# Minibinder design against the Ancylobacter tail assembly chaperone

Target, the Ancylobacter tail assembly chaperone (possibly a single domain): MKLSAIKVNTKAIEAGKWVDDIPEMGDLRLKVRGLGNSDFSRRYDELVQAIPRAERPNNRLTPDAQRKLTAQLYAETILLDWEGLSDDDGAPIAFSAEFAEQILADPEMRDFVFAVRHAAQQVAGESADAAKADGGN

Starting binder: SIPENRLFTRDEAIAVLKEIAKDYGVTDVSDADLQKVIDKFSKGPTLSVKQMRNMYTYAKVYLQMQQQ

Backbone model:
Amino acid sequence: MKLSAIKVNTKAIEAGKWVDDIPEMGDLRLKVRGLGNSDFSRRYDELVQAIPRAERPNNRLTPDAQRKLTAQLYAETILLDWEGLSDDDGAPIAFSAEFAEQILADPEMRDFVFAVRHAAQQVAGESADAAKADGGN
Amino acid sequence: SIPENRLFTRDEAIAVLKEIAKDYGVTDVSDADLQKVIDKFSKGPTLSVKQMRNMYTYAKVYLQMQQQ
């Protein structure tokens, strides 16, 4: 394994890349940072610590608290852009981080949360698979 | 390493999906159900490296989110 190949994989996780062929999302493309990027871990800890004790009984988040934390976390540290999202009239919807968080927090939009996590895991998995492919699984 | 032009059979894809399911404590999956998962990524008898990675990611994320 060349050192330079490891650097390139880390760059994609931290800077993000476009992901296509997202299952059940048609032509939707998402630009995402990899799951577990440096901001993701730091921000996760900060957001969990800010949640009131009543919303994390037995140190476990309620479903609503988890959904809102995930929405904020993904909007701040994962999702950078999209292409191929349109309104009911077929007009393109421009990316904004604020609107992304609104969509991710909507319980009726759980398939979009899946899409973002899938894309981010794909970026992280491709970087890890490239590093591990020369050394075996 | 895995050559970039390697093709995987659907049986190899089933074996991968079973290993993922086992890692998440799911051992009661039929081959027919796993073929339906494979169908999301390939229309033919084989999968490319890209299709295998996409399928692997899908299965992993699906099981993670089902167990939340």

All structures and binding effects described here are model predictions, not experimental findings.

## 1. Y56->K

Binder Y56, in helix 3, had no stable contact with the target. For the Y56->K variant, predicted affinity rose sharply, making it the running best. K56 made no stable contact either, but binder R53 now rested against target Q122. Lysine may have suited an exposed position better than an aromatic ring, although the contacts explained little of the gain.

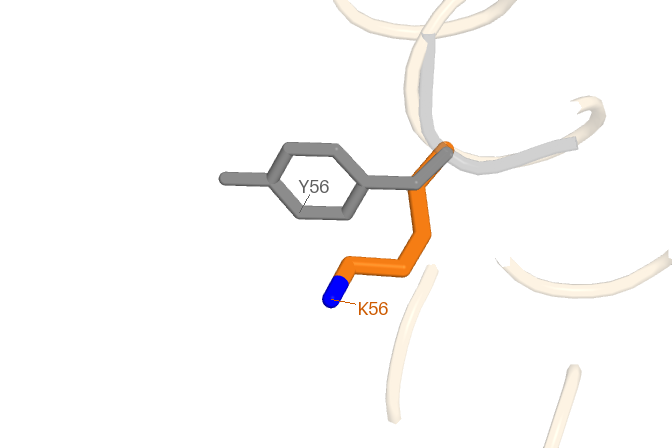
Y56->K, with the old side chain gray and the new one orange; target residues, blue in close-ups, are too distant to appear here. The close-ups each come from a single predicted structure, whose polar contacts are dashed; only those that persist from model to model count as bonds in the text.

## 2. V61->Y

Binder V61, in helix 3, sat against target F114, R117, H118 and Q121. The model indicated severely impaired binding for V61->Y, and the mutation was dropped. The variant could not be placed reliably on the target. Tyrosine was probably too large for a space that valine had fitted.

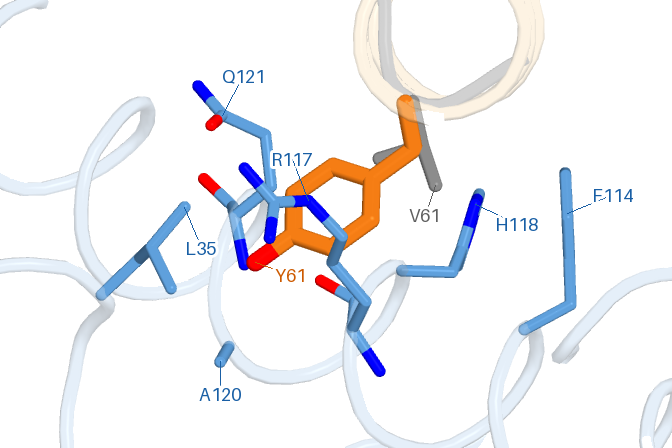
V61->Y overlaid on the earlier pose, with target F114, R117, H118 and Q121.

## 3. N54->L, V61->I, M65->Y

In binder helix 3, N54 hydrogen-bonded to target H118 and the D21 backbone, V61 met target F114, R117, H118 and Q121, and M65 lay against target F114 and R117. Once N54->L, V61->I and M65->Y were introduced, the predicted interaction weakened greatly, and none was kept. No dependable pose emerged. Lost hydrogen bonds at 54 or added bulk at 61 and 65 could have been responsible.

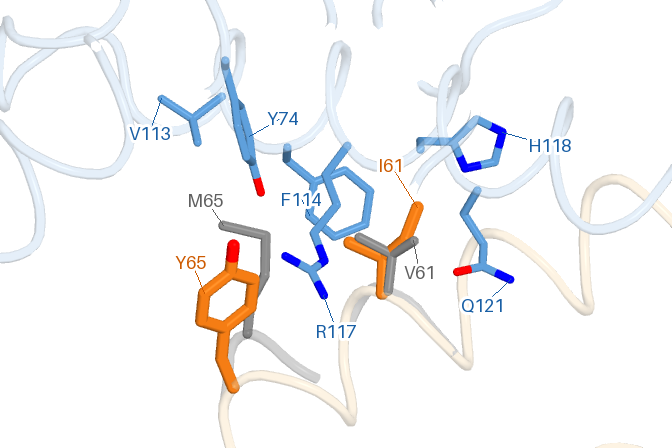
V61->I and M65->Y overlaid on the earlier pose, with target V113, F114, R117 and H118.

## 4. N54->Q

Binder N54 linked target H118 and the D21 backbone through hydrogen bonds. For N54->Q, computed affinity fell far below the running best, so asparagine stayed. Q54 kept the backbone bond but lost the one to H118. Binder Y58 gained contact with target H118, while binder R53 left target Q122. The extra methylene probably positioned the amide poorly for bridging both partners.

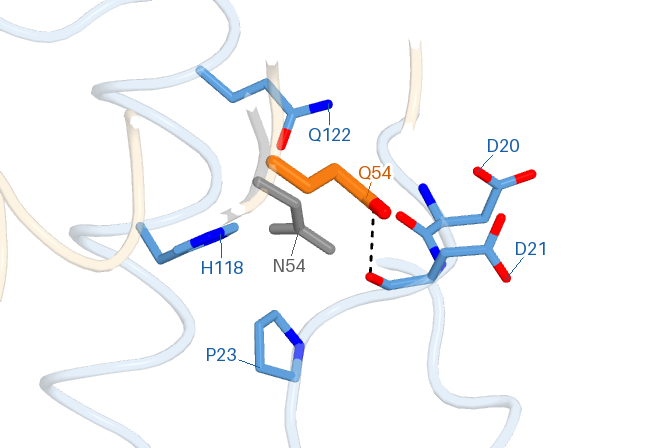
N54->Q with target D20, D21, H118 and Q122.

## 5. K18->R, N54->H, V61->T

Binder K18, in helix 1, had no lasting target contact. N54 bonded to target D21 and H118, and V61 touched target F114, R117, H118 and Q121. Modelled binding improved with K18->R, N54->H and V61->T, and all three were carried forward.

H54 hydrogen-bonded to target H118 and the backbones of D20 and D21, and also leaned against D21 and Q122. T61, similar in size to valine, kept target F114, R117 and H118 but not Q121, while R18 stayed off the interface. Histidine's polar ring offered a plausible explanation, but no variant isolated its contribution.

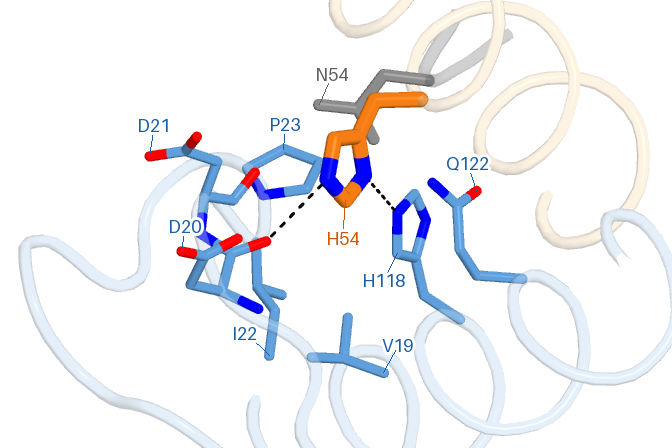
N54->H with target D20, D21, H118 and Q122.

## 6. K56->I

Binder K56 had no persistent target contact. With K56->I in place, the predicted interaction weakened, and lysine was retained. I56 formed no persistent contact either. Lysine had now outperformed both tyrosine and isoleucine, suggesting a preference for a charged, flexible side chain here, perhaps helped by the target's nearby D129.

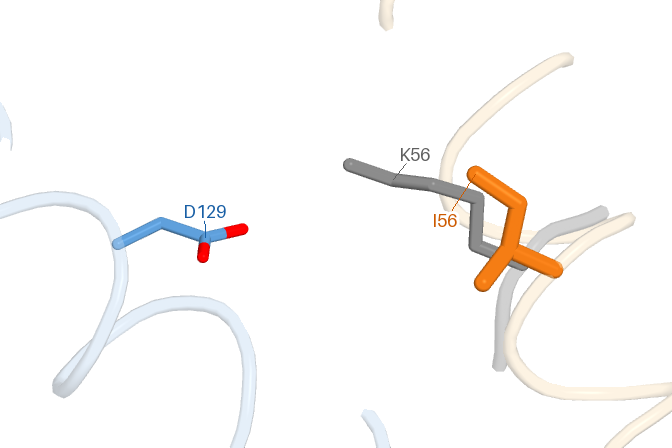
K56->I with target D129.

## 7. I2->D, H54->D, T57->S

Binder I2, in a loop, grazed target N137, and H54 engaged target D20, D21, H118 and Q122. Binder T57, in helix 3, lay against target H118, Q121 and Q122, hydrogen-bonding to the last. For this variant, predicted affinity dropped steeply, and the running best stood. The model found no reliable arrangement. D54 may have been repelled by target D20 and D21, and serine lacked threonine's methyl group for packing, but the effects could not be separated.

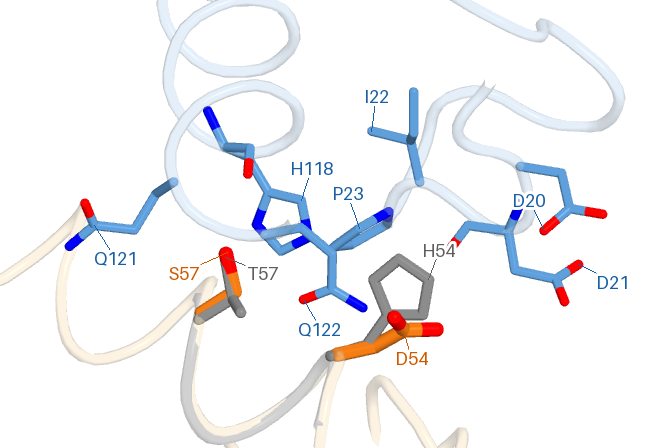
H54->D and T57->S overlaid on the earlier pose, with target D20, D21, H118, Q121 and Q122.

## 8. Y62->H

Binder Y62, in helix 3, rested on target F114. The model gave much poorer binding for Y62->H, which was discarded. H62 still touched F114, but binder Y58 and T61 no longer did. The larger tyrosine ring may have helped hold this whole cluster against the target's phenylalanine.

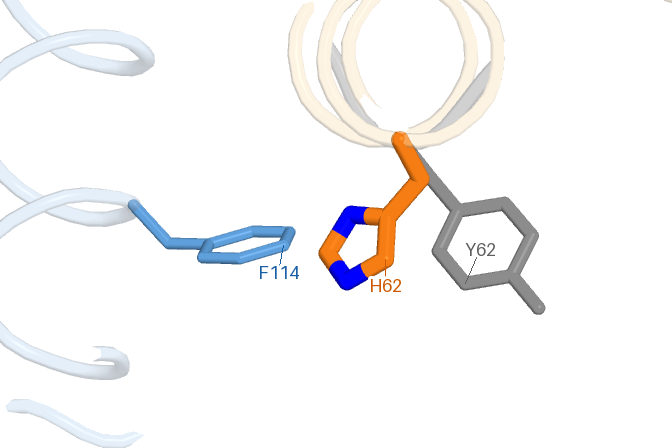
Y62->H with target F114.

## 9. Y58->N, K60->E, Y62->H

In binder helix 3, Y58 covered target P23 and F114, K60 brushed target Q121, and Y62 met F114. Once the three mutations were introduced, the computed interaction became far weaker, and they were set aside. N58 only skimmed target P23, F114 and H118. E60 hydrogen-bonded to Q121 and H62 still met F114, but the salt bridge from binder K40 to target E24 disappeared. The new hydrogen bond apparently could not offset reduced aromatic packing, and Y62->H had already fared badly alone.

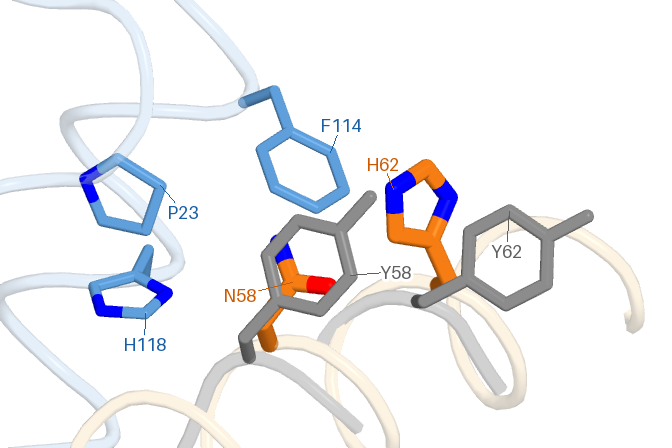
Y58->N and Y62->H with target P23, F114 and H118.

## 10. M52->F

Binder M52, in helix 3, made no sustained contact with the target. Predicted affinity rose for M52->F, and this variant became the running best. F52 also stayed off the target, so the contacts did not explain the gain. Phenylalanine may have improved packing within the binder, steadying the helix that carried most of the interface.

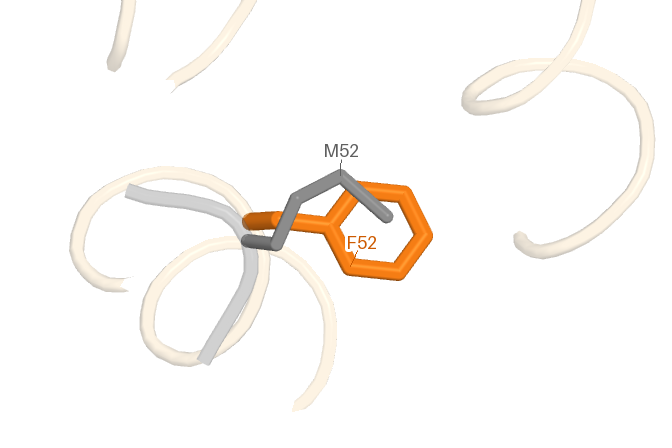
M52->F, with no target residue near enough to be drawn.

## 11. F41->V, R53->D, T61->I

Binder F41, in helix 2, sat on target P23. In the running best, binder R53 formed a salt bridge with target D129, and T61 contacted target F114, R117 and H118. Modelled binding was heavily impaired by these mutations, and none was adopted. The complex had no trustworthy pose. Charge reversal near target D129, reduced coverage of P23 and crowding at binder position 61 were all possible causes.

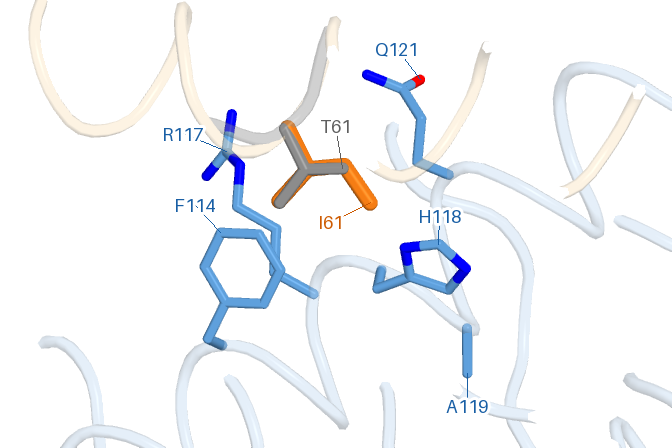
T61->I overlaid on the earlier pose, with target F114, R117, H118 and Q121.

## 12. Y58->N

Binder Y58 spanned target P23 and F114. With Y58->N alone, the predicted interaction weakened drastically, so tyrosine remained. The binder's placement became uncertain. A short polar amide presumably could not replace a broad ring against the nonpolar faces of proline and phenylalanine, consistent with the marginal N58 contacts in variant 9.

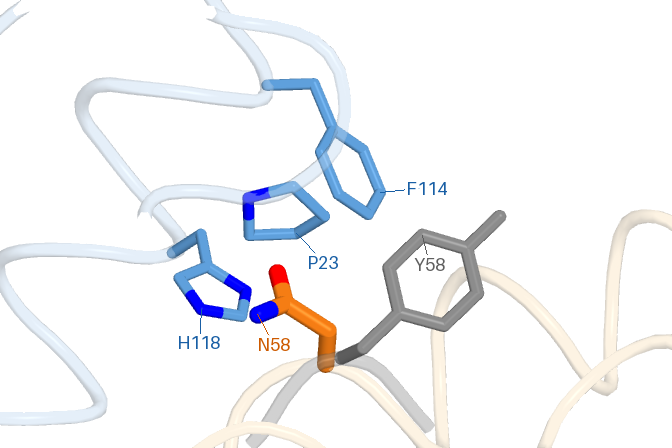
Y58->N overlaid on the earlier pose, with target P23, F114 and H118.

## 13. F41->Y, H54->F, Y62->L

Binder F41 touched target P23, and Y62 touched target F114. Binder H54 hydrogen-bonded to target H118 and the D20 backbone while contacting D21 and Q122. Computed affinity for this variant fell sharply, leaving the running best unchanged. No convincing pose was found. Phenylalanine could not supply histidine's hydrogen bonds, though the added hydroxyl at 41 or the lost ring at 62 may also have mattered.

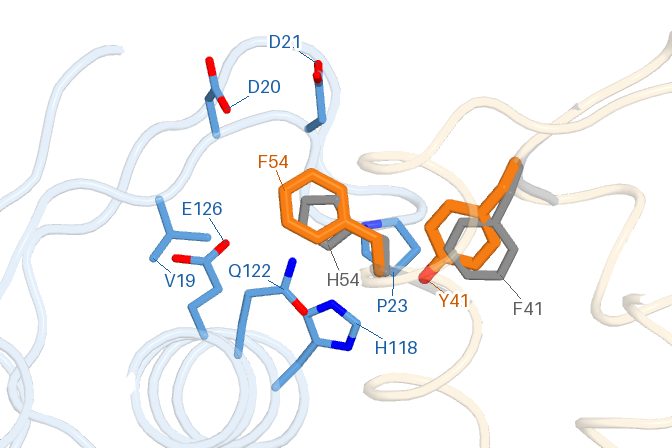
H54->F and F41->Y overlaid on the earlier pose, with target D20, D21, P23, H118 and Q122.

## 14. Y58->W, T61->I, Y62->W

Binder Y58, T61 and Y62 all met target F114, with Y58 also reaching P23 and T61 reaching R117 and H118. The model indicated greatly impaired binding for this combination, and it was not kept. The binder could not be positioned with confidence. Enlarging three neighboring side chains probably overfilled the space around F114, although none could be blamed individually.

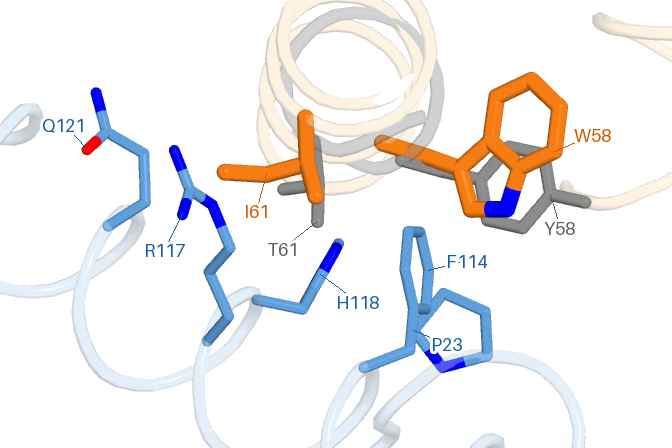
T61->I and Y58->W with target P23, F114, R117 and H118.

## 15. F41->Q, K50->R, Y58->F

Binder F41 contacted target P23, and Y58 contacted P23 and F114. Binder K50, in helix 3, formed salt bridges with target D20 and D21. Once these mutations were introduced, the predicted interaction weakened substantially, and all were dropped. The pose was unreliable. Replacing F41's ring with a polar chain may have loosened packing, but arginine's different shape and the missing hydroxyl at 58 could not be ruled out.

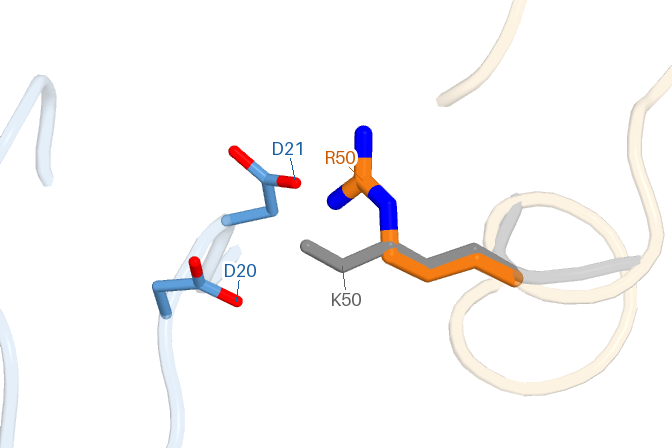
K50->R overlaid on the earlier pose, with target D20 and D21.

## 16. Q64->H

Binder Q64, in helix 3, hydrogen-bonded to target R117 and Q121. For Q64->H, predicted affinity fell relative to the running best, and glutamine stayed. H64 bonded to and lay against R117 but lost the bond to Q121. The flexible amide was probably better able to reach both partners.

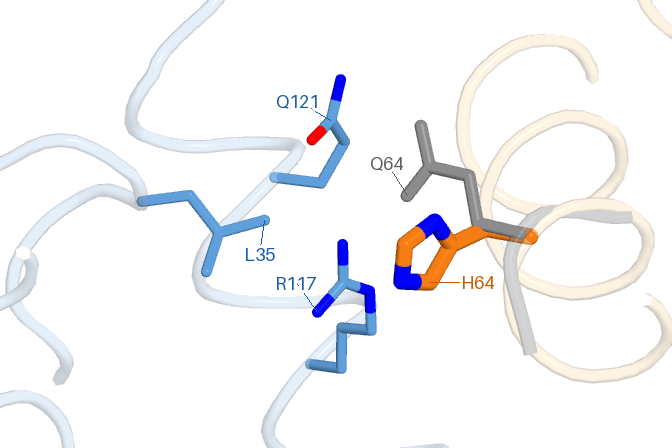
Q64->H with target L35, R117 and Q121.

## What the predictions favor for this target

The best design overall was variant 10, carrying K18->R, M52->F, N54->H, Y56->K and V61->T. It had a confidently modelled interface and far better predicted binding than the start.

Final binder: SIPENRLFTRDEAIAVLREIAKDYGVTDVSDADLQKVIDKFSKGPTLSVKQFRHMKTYAKTYLQMQQQ

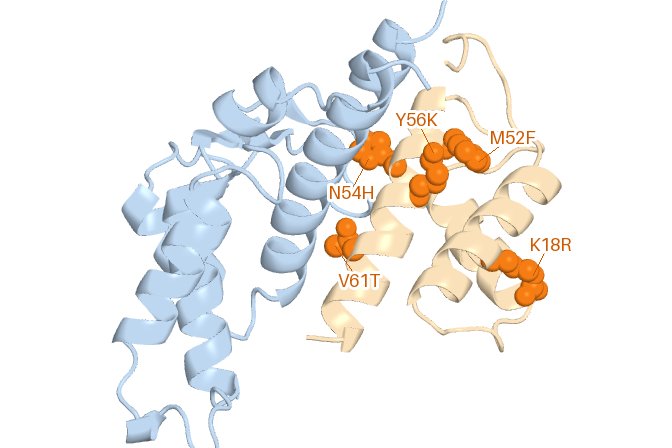
The final complex, with the target pale blue, the binder pale orange and the side chains that differ from the start as orange spheres.

The predictions favored a binder helix 3 lying across the target's F114–Q122 helical face and D20–E24 loop. Around target P23 and F114, they favored tyrosines at binder 58 and 62, flanked by F41 and M65, with a small side chain such as threonine or valine at 61.

At binder 54, they favored a polar residue bridging the target's loop backbone and H118, with histidine in the best design. Binder T57 supplied a hydrogen bond to target Q122, and Q64 bonded to target R117 and Q121. Positive charges met the target's acidic residues: binder K40 with E24, K50 with D20 and D21, and R53 with D129, though none was tested alone. Outside direct contact, binder K56 and F52 were preferred.

The clearest things to avoid were tyrosine at binder 61, smaller polar residues at 58 or 62, and glutamine at 54, with lesser predicted penalties for isoleucine at 56 and histidine at 64. Isoleucine at 61, acidic residues at 53 or 54, and nonpolar residues at 54 also looked unfavorable, but appeared only in combination with other mutations.